The target is a bacterial DUF4296 domain-containing protein: MWQRSALIALCAVLLAACSGSDDRFVETYTDILVVRMSQRDSTDGNRQVQDVLAKHGYSEEAFRREFIERARDPERLRTLLDTARARALRHVELKAKLQQSNRQR

We start from this 81-residue minibinder: MDAIEEFAEELIKAAEELEEGDAEEVMEEAVDIFLDVVLNAPDDMKPDTLKELEEELLPLLEEIWEIEKKEKKRKKKEKNQ

In silico complex, binder last:
Amino acid sequence: MWQRSALIALCAVLLAACSGSDDRFVETYTDILVVRMSQRDSTDGNRQVQDVLAKHGYSEEAFRREFIERARDPERLRTLLDTARARALRHVELKAKLQQSNRQR
Amino acid sequence: MDAIEEFAEELIKAAEELEEGDAEEVMEEAVDIFLDVVLNAPDDMKPDTLKELEEELLPLLEEIWEIEKKEKKRKKKEKNQ
Repeated sequence: MWQRSALIALCAVLLAACSGSDDRFVETYTDILVVRMSQRDSTDGNRQVQDVLAKHGYSEEAFRREFIERARDPERLRTLLDTARARALRHVELKAKLQQSNRQR
Repeated sequence: MDAIEEFAEELIKAAEELEEGDAEEVMEEAVDIFLDVVLNAPDDMKPDTLKELEEELLPLLEEIWEIEKKEKKRKKKEKNQ
């Protein structure tokens, strides 16, 4: 009885650790996509992307490492990137609709 | 001559090195090529360009790991001889 509970608890901790790490990665990539979708030009966007990395506590090399580690599981990486892109699109679309509504109304 | 076409060609070159290189090394090179665009985008990049590069990168990564799995099967087979 108690050994079965210990095994279940260990599995839950491992899953939670992966989920927490994925959350920061996804939030960071989401913010990068928002920059790329909203930027006036790439030079300004590149600067904003560096600010995004710093905001989330990443150096450029640390972010590359996080991406490389996730590339070992392409199905999972695809899910994370799709999630980030869907969030970025909703953010940009909402911002555009609010700006358009304010001007027309 | 497009910056996007250049990055796509670099991904193709990385995939061609797979037969001569280590799967992890090729994967890291492909990811780095992609991330160079993500982090230091060229001036002619458009919003949907990054989506197109993602759609080229992800199948390449899947192919790299399928090849790695086949290599492990082949090595296991040789051991049985």

The site is largely helical. The target presents a nonpolar surface that includes Tyr29, Leu33, Phe67, Ile68, Ala71, Pro74 and Leu81, along with the charged Arg36, Arg64, Arg72, Arg78 and Arg85. The binder meets it with its second and third helices and the loop between them. Every structure and outcome here is predicted by computation, with no binding measured.

Each round changes the best design so far, which we call the reference. Replacements are always in the binder, and the partners they touch are always in the target.

## Round 1

We begin with Val31Trp in helix 2, and Lys51Glu and Leu57Val in helix 3. Val31 rests on the target's Phe67 and Ile68, Lys51 on Arg85, and Leu57 on Phe67. Predicted affinity is lower. The tryptophan reaches Ala71 and Leu77, but the binder's Met27 loses its packing and Val57 falls short of Phe67. Crowding in one place and a gap in another may be responsible.

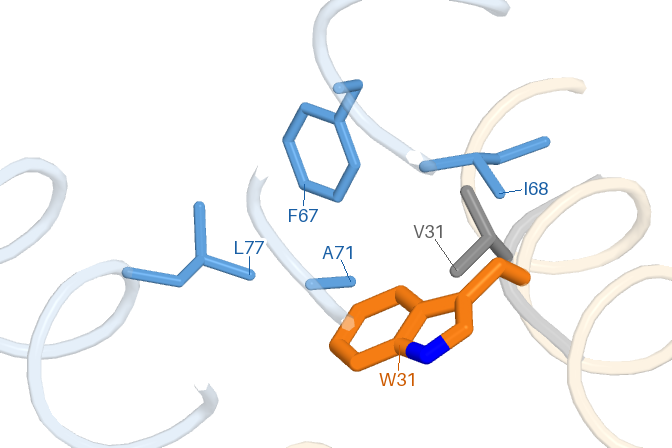
Val31Trp, with the old side chain gray, the new one orange, and target Phe67, Ile68, Ala71 and Leu77 blue. These views use one predicted model apiece and draw its polar contacts as dashes; some don't hold up in repeat predictions, and the text doesn't count them.

## Round 2

Next come Val38Ile, Asn40His and Leu50Ile, in and around the loop. Val38 makes a backbone hydrogen bond to target Arg36, Asn40 only grazes the site, and Leu50 lies against Leu33 and Arg36. The prediction is essentially level, so the reference stays. His40 bonds to Glu60, and both isoleucines preserve the old contacts, probably because their chemistry is so similar.

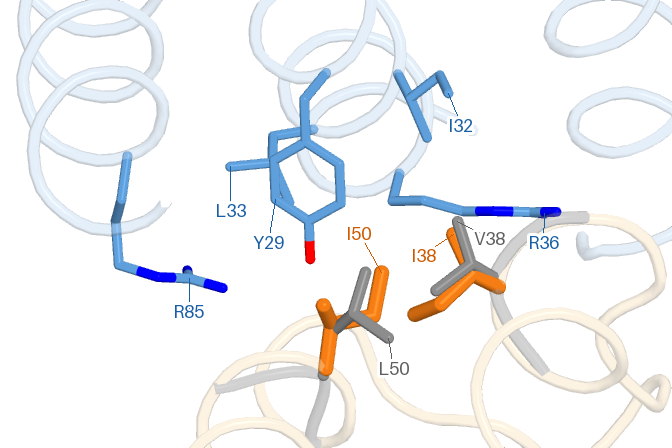
Leu50Ile and Val38Ile beside target Tyr29, Leu33 and Arg36.

## Round 3

Now take Phe34Leu, Lys51Tyr and Leu58Lys. Phe34 touches target Phe67, Lys51 touches Arg85, and Leu58 nestles among Leu77, Arg78 and Leu81. This design comes out behind in the prediction. Leu34 and Tyr51 keep their partners, while Lys58 gives up Leu77 for a salt bridge to Asp82. Its positive charge sits near Arg85, a plausible cost.

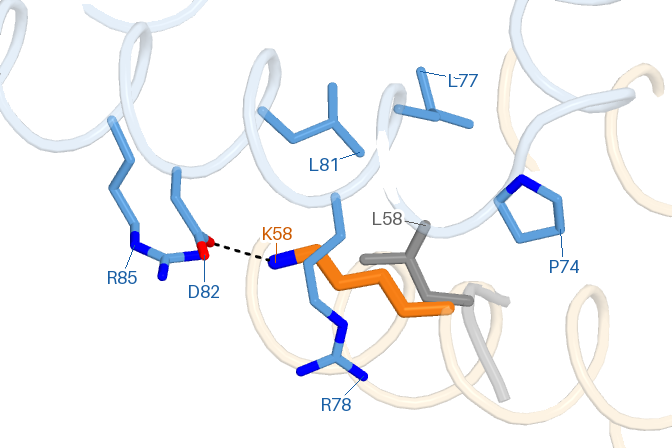
Leu58Lys among target Leu77, Arg78, Leu81, Asp82 and Arg85.

## Round 4

Asn40Lys, Glu56Ala and Glu62Arg all make the binder more positive. Asn40 and Glu56 have little or no contact, whereas Glu62 touches target Pro74 and pairs with Arg78. Predicted affinity hardly moves, and the reference stands. Lys40 pairs with Glu60 and Arg62 with Glu75, but each also approaches a target arginine, so attraction and repulsion may cancel.

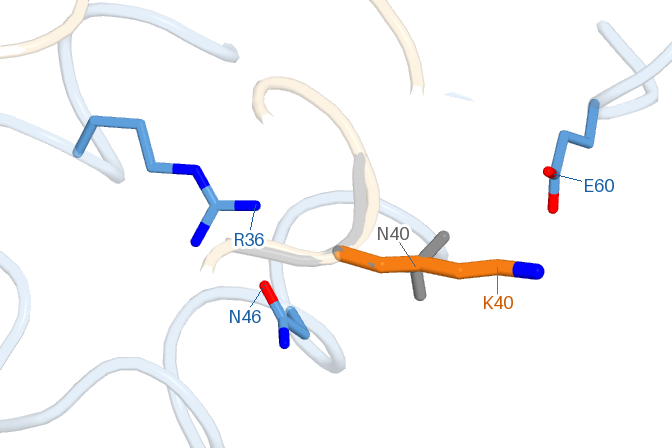
Asn40Lys near target Arg36, Asn46 and Glu60.

## Round 5

Consider Glu24Gln, Glu54Pro and Leu57Gln. Glu24 pairs with target Arg72, and Leu57 touches Phe67. Glu54 hydrogen-bonds to Tyr29, leans on Leu81 and forms a salt bridge with Arg85. The variant falls far behind in the prediction. The binder shifts, and all three positions largely disengage. Proline lacks the acid group and can distort helix 3, making it a likely contributor.

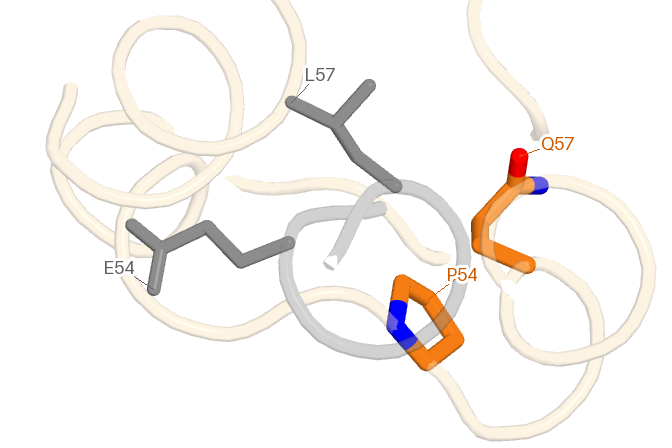
Glu54Pro and Leu57Gln, with the old binder laid onto the new pose.

## Round 6

Here we have Asp32Tyr, Met45Trp and Glu54Asp. Asp32 pairs with target Arg64, the loop's Met45 rests on Arg36, and Glu54 spans Tyr29, Leu81 and Arg85. The result is lower predicted affinity. Trp45 retains its partner, but Tyr32 forfeits the salt bridge and Asp54 holds only Arg85. Altering either acid could account for the drop.

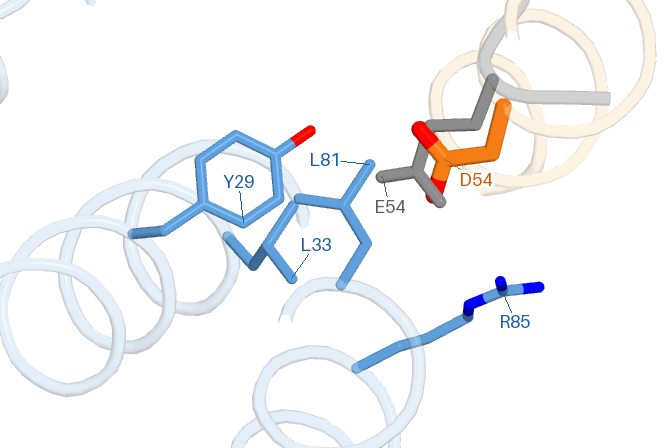
Glu54Asp with target Tyr29, Leu33, Leu81 and Arg85.

## Round 7

This round combines Met27Glu, Pro47Ile and Leu61His. Met27 covers target Ile68 and Ala71, Leu61 covers Ala71 and Pro74, and Pro47 just brushes Arg36. Predicted affinity is much lower. Ile47 finds Met37 and Glu27 bonds to the backbone of Arg72, but His61 scarcely reaches its partners. The patch around Ala71 seems to prefer nonpolar neighbors.

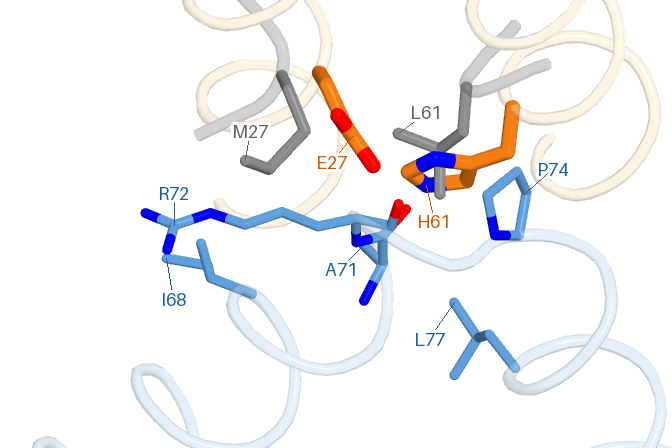
Met27Glu and Leu61His around target Ile68, Ala71, Arg72 and Pro74.

## Round 8

We turn to Asp32Met, Leu39Arg and Asp43Glu. Asp32 pairs with target Arg64, Leu39 lies along Glu60 and Arg64, and Asp43 skims Ser42 and Thr43. In the prediction, these come out behind. Arg39 gains a salt bridge to Glu60, yet Arg64 loses its bridges to binder positions 32 and 36. Removing an acid and adding positive charge beside that arginine probably hurts.

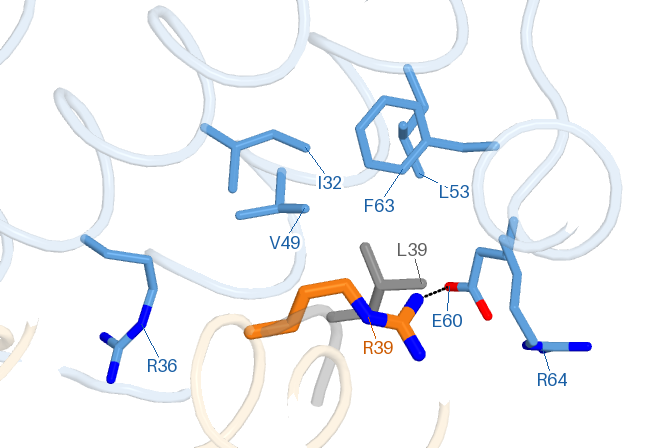
Leu39Arg among target Val49, Glu60, Phe63 and Arg64.

## Round 9

The replacements are Asp43Tyr, Lys51Leu and Leu61His. Asp43 lightly touches target Ser42 and Thr43, Lys51 meets Arg85, and Leu61 sits on Ala71 and Pro74. Predicted affinity drops. Yet Tyr43 makes a backbone hydrogen bond to Ser42, Leu51 adds Leu33, and His61 adds Leu77 and a bond to Ala71. The contacts don't explain the loss, though burying a polar histidine may be costly.

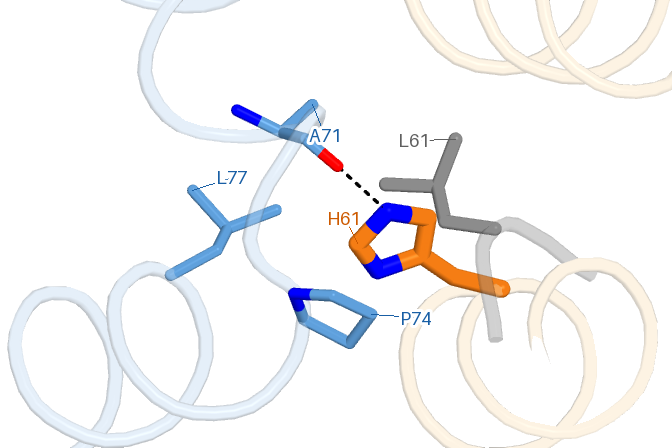
Leu61His against target Ala71, Pro74 and Leu77.

## Round 10

Now come Leu35Ala, Leu39Thr and Asp43Leu. Both helix 2 leucines touch target Arg64, with Leu35 also on Phe67 and Leu39 on Glu60, while Asp43 is peripheral. The prediction puts this variant behind. Thr39 and the Leu43 backbone make hydrogen bonds, but Ala35 no longer reaches Phe67. The new bonds apparently cannot make up for lost nonpolar bulk.

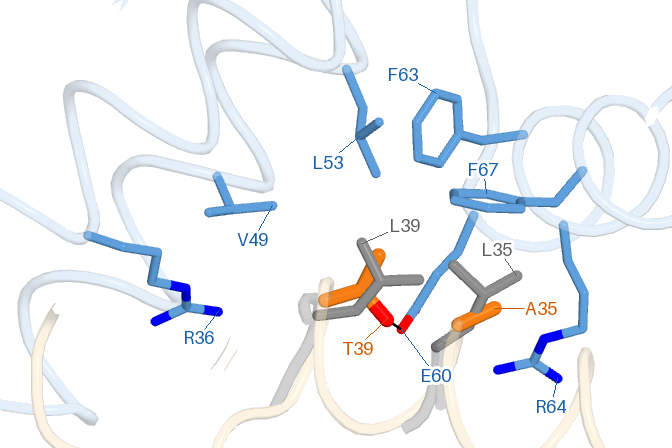
Leu39Thr and Leu35Ala facing target Val49, Glu60, Arg64 and Phe67.

## Round 11

What about Phe34Tyr, Val38Arg and Leu57Gln? Phe34 and Leu57 share target Phe67, and the Val38 backbone bonds to Arg36. Predicted affinity falls steeply. Tyr34 stays on Phe67 and Arg38 adds a bond to Tyr29, but Gln57 loses contact, as do the binder's Met27 and Met45. Three added polar groups may disrupt a nonpolar cluster.

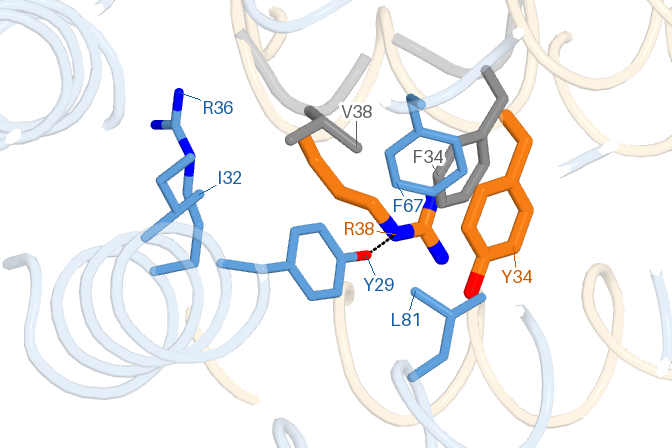
Val38Arg and Phe34Tyr with target Tyr29, Arg36 and Phe67.

## Round 12

Next are Met27Leu, Leu50Ile and Trp65Tyr. Met27 touches target Ile68 and Ala71, and Leu50 touches Leu33 and Arg36. Trp65 lies on Arg72 and Pro74 and bonds to the Ala71 backbone. This design comes out ahead in the prediction and becomes the reference.

Leu27 now rests on Ala71 and Arg72, Ile50 keeps both partners, Tyr65 keeps only Pro74, and the binder's Asp43 gains a hydrogen bond to Thr43. Similar chemistry in better-fitting shapes may be the reason, although no single replacement can take the credit.

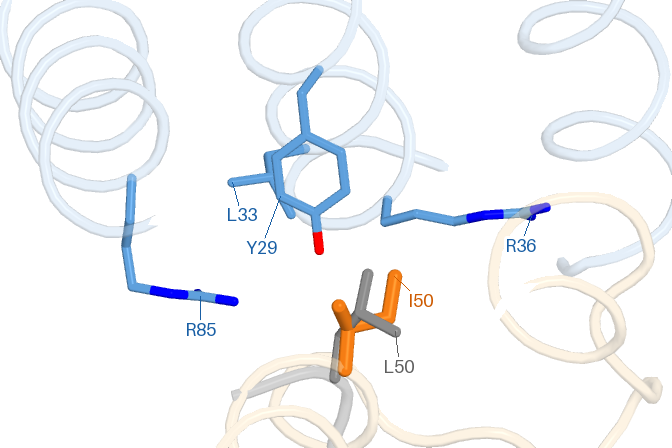
Leu50Ile beside target Tyr29, Leu33, Arg36 and Arg85.

## Round 13

To that design we add Ala3Ile in helix 1, Asp44Arg in the loop and Glu68Met in helix 3. None of the old residues has a lasting contact with the target. Predicted affinity is higher, and all three carry forward into the new reference. The new side chains have no lasting contacts either, so the interface offers no explanation. An effect on the binder's own fold or charge is possible.

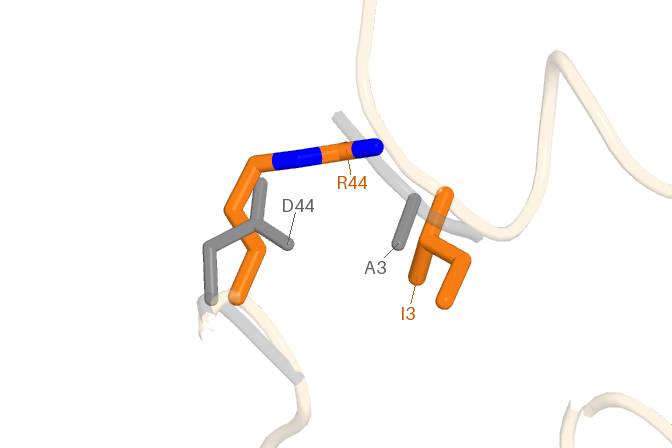
Asp44Arg and Ala3Ile, with no target residue near enough to draw.

## Round 14

Val31Trp, Leu39Tyr and Glu54Trp bring in three aromatic side chains. In this reference, Val31 touches target Phe67 and Ile68, Leu39 touches Glu60 and Phe63, and Glu54 engages Tyr29, Leu81 and Arg85. The design lands far behind in the prediction. It cannot be placed reliably on the target, so we have no new contacts to read. Excess bulk is a reasonable guess.

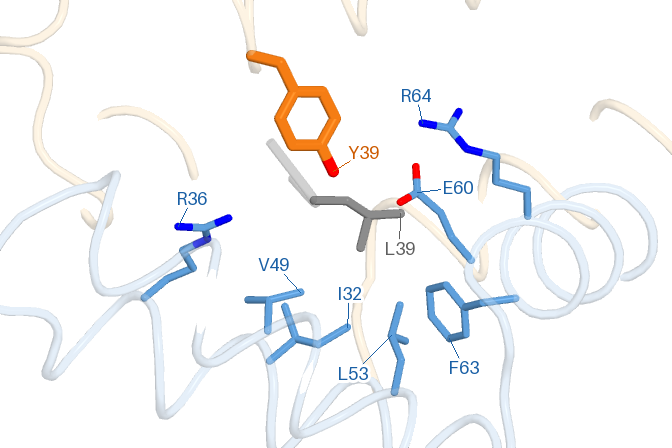
Leu39Tyr, laid onto the earlier design's pose, near target Glu60, Phe63 and Arg64.

## Round 15

Now take Asp32Asn, Leu35Ile and Glu54Asp. Asp32 pairs with target Arg64, Leu35 lies on Arg64 and Phe67, and Glu54 holds Tyr29, Leu81 and Arg85. Predicted affinity is far lower. Asn32 trades the salt bridge for a hydrogen bond, while Ile35 and, this time, Asp54 keep their partners. Lost charge and altered geometry may contribute, but the contacts hardly account for so large a fall.

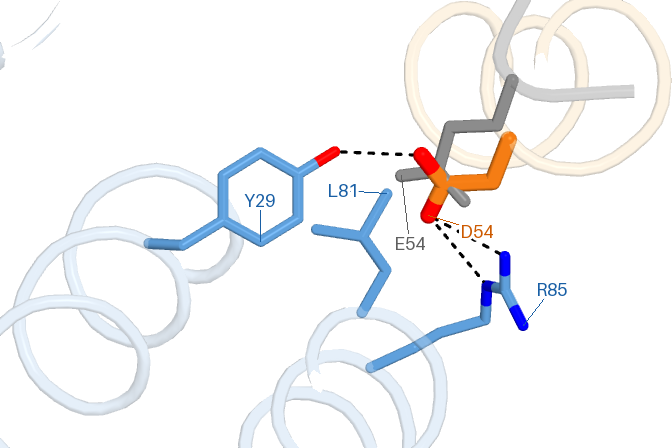
Glu54Asp facing target Tyr29, Leu81 and Arg85.

## Round 16

Phe34Leu, Asp36Asn and Val38Ser all lie in helix 2, where the old residues meet target Phe67, Arg64 and Arg36, respectively. The prediction leaves this variant a long way behind. Leu34 and Ser38 preserve their contacts, but Asn36 lets go of Arg64 and the binder's Ile50 slips off Leu33. The missing salt bridge and thinner packing are both plausible causes.

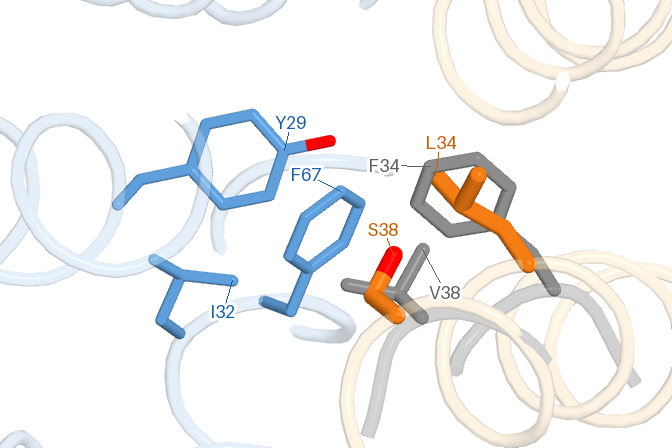
Val38Ser and Phe34Leu near target Tyr29, Ile32 and Phe67.

## Round 17

Consider Leu39Ala, Pro42Thr and Glu54Gln. Leu39 rests on target Glu60 and Phe63, the Pro42 backbone bonds to Ser42, and Glu54 links Tyr29, Leu81 and Arg85. We see much lower predicted affinity. Ala39 makes only a backbone bond to Arg36, Gln54 retains only its bond to Tyr29, and the loop sheds hydrogen bonds. Losses in packing, charge and loop shape probably add up.

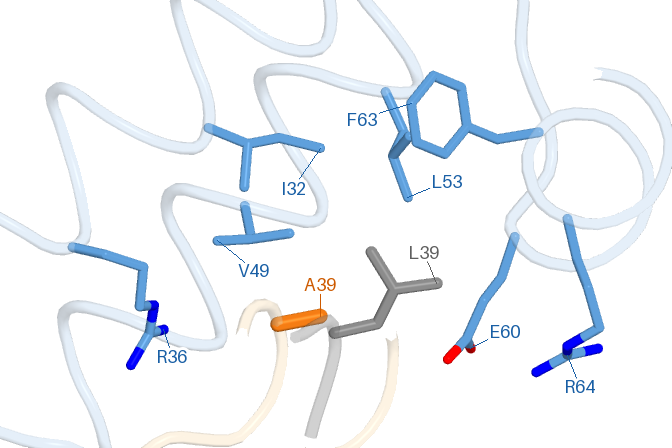
Leu39Ala among target Arg36, Glu60 and Phe63.

## Round 18

Here the replacements are Phe34Val, Asp36Met and Val38Trp. Phe34 lies against target Phe67, Asp36 pairs with Arg64, and the Val38 backbone bonds to Arg36. This combination comes out far behind in the prediction. Trp38 adds contacts with Tyr29 and Leu33, but Val34 and Met36 both disengage, which likely outweighs anything the tryptophan offers.

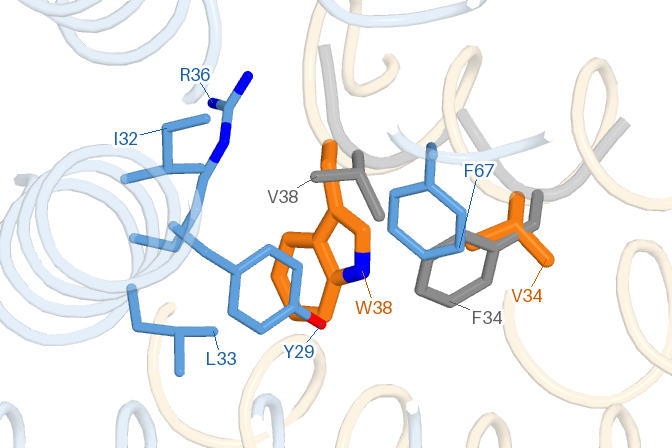
Val38Trp and Phe34Val with target Tyr29, Leu33, Arg36 and Phe67.

## What the target wants

The best design overall is the reference from round 13. It carries Ala3Ile, Met27Leu, Asp44Arg, Leu50Ile, Trp65Tyr and Glu68Met, with a confidently modelled interface and higher predicted affinity than the start.

Its sequence is: MDIIEEFAEELIKAAEELEEGDAEEVLEEAVDIFLDVVLNAPDRMKPDTIKELEEELLPLLEEIYEIMKKEKKRKKKEKNQ

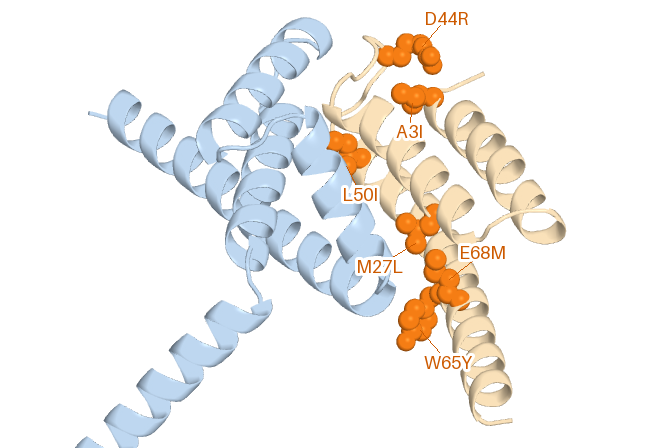
The final complex, with the target pale blue, the binder pale orange and the side chains that differ from the start as orange spheres.

Because replacements always come in groups, our lessons about single positions are inferences. The predictions favor a nonpolar binder face, with Val31, Phe34 and Leu35 around target Phe67, Leu39 against Phe63, Leu58 against Leu77, and Leu61 over Ala71 and Pro74. Valine or isoleucine suits binder position 38, and Leu27, Ile50 and Tyr65 are favored as a set. So are Ile3, Arg44 and Met68, which suggests that positions outside the interface deserve attention too.

The predictions also favor acids facing the target's arginines: Asp32 and Asp36 at Arg64, and a full-length glutamate at binder position 54, reaching both Arg85 and Tyr29. The best design's loop adds hydrogen bonds to target Ser42, Thr43 and Asn46.

They disfavor designs that remove those acids, put polar groups into the nonpolar face, shrink its large side chains or swap its valines for tryptophan. On this target, a new hydrogen bond or salt bridge is seldom predicted to repay the loss of existing packing.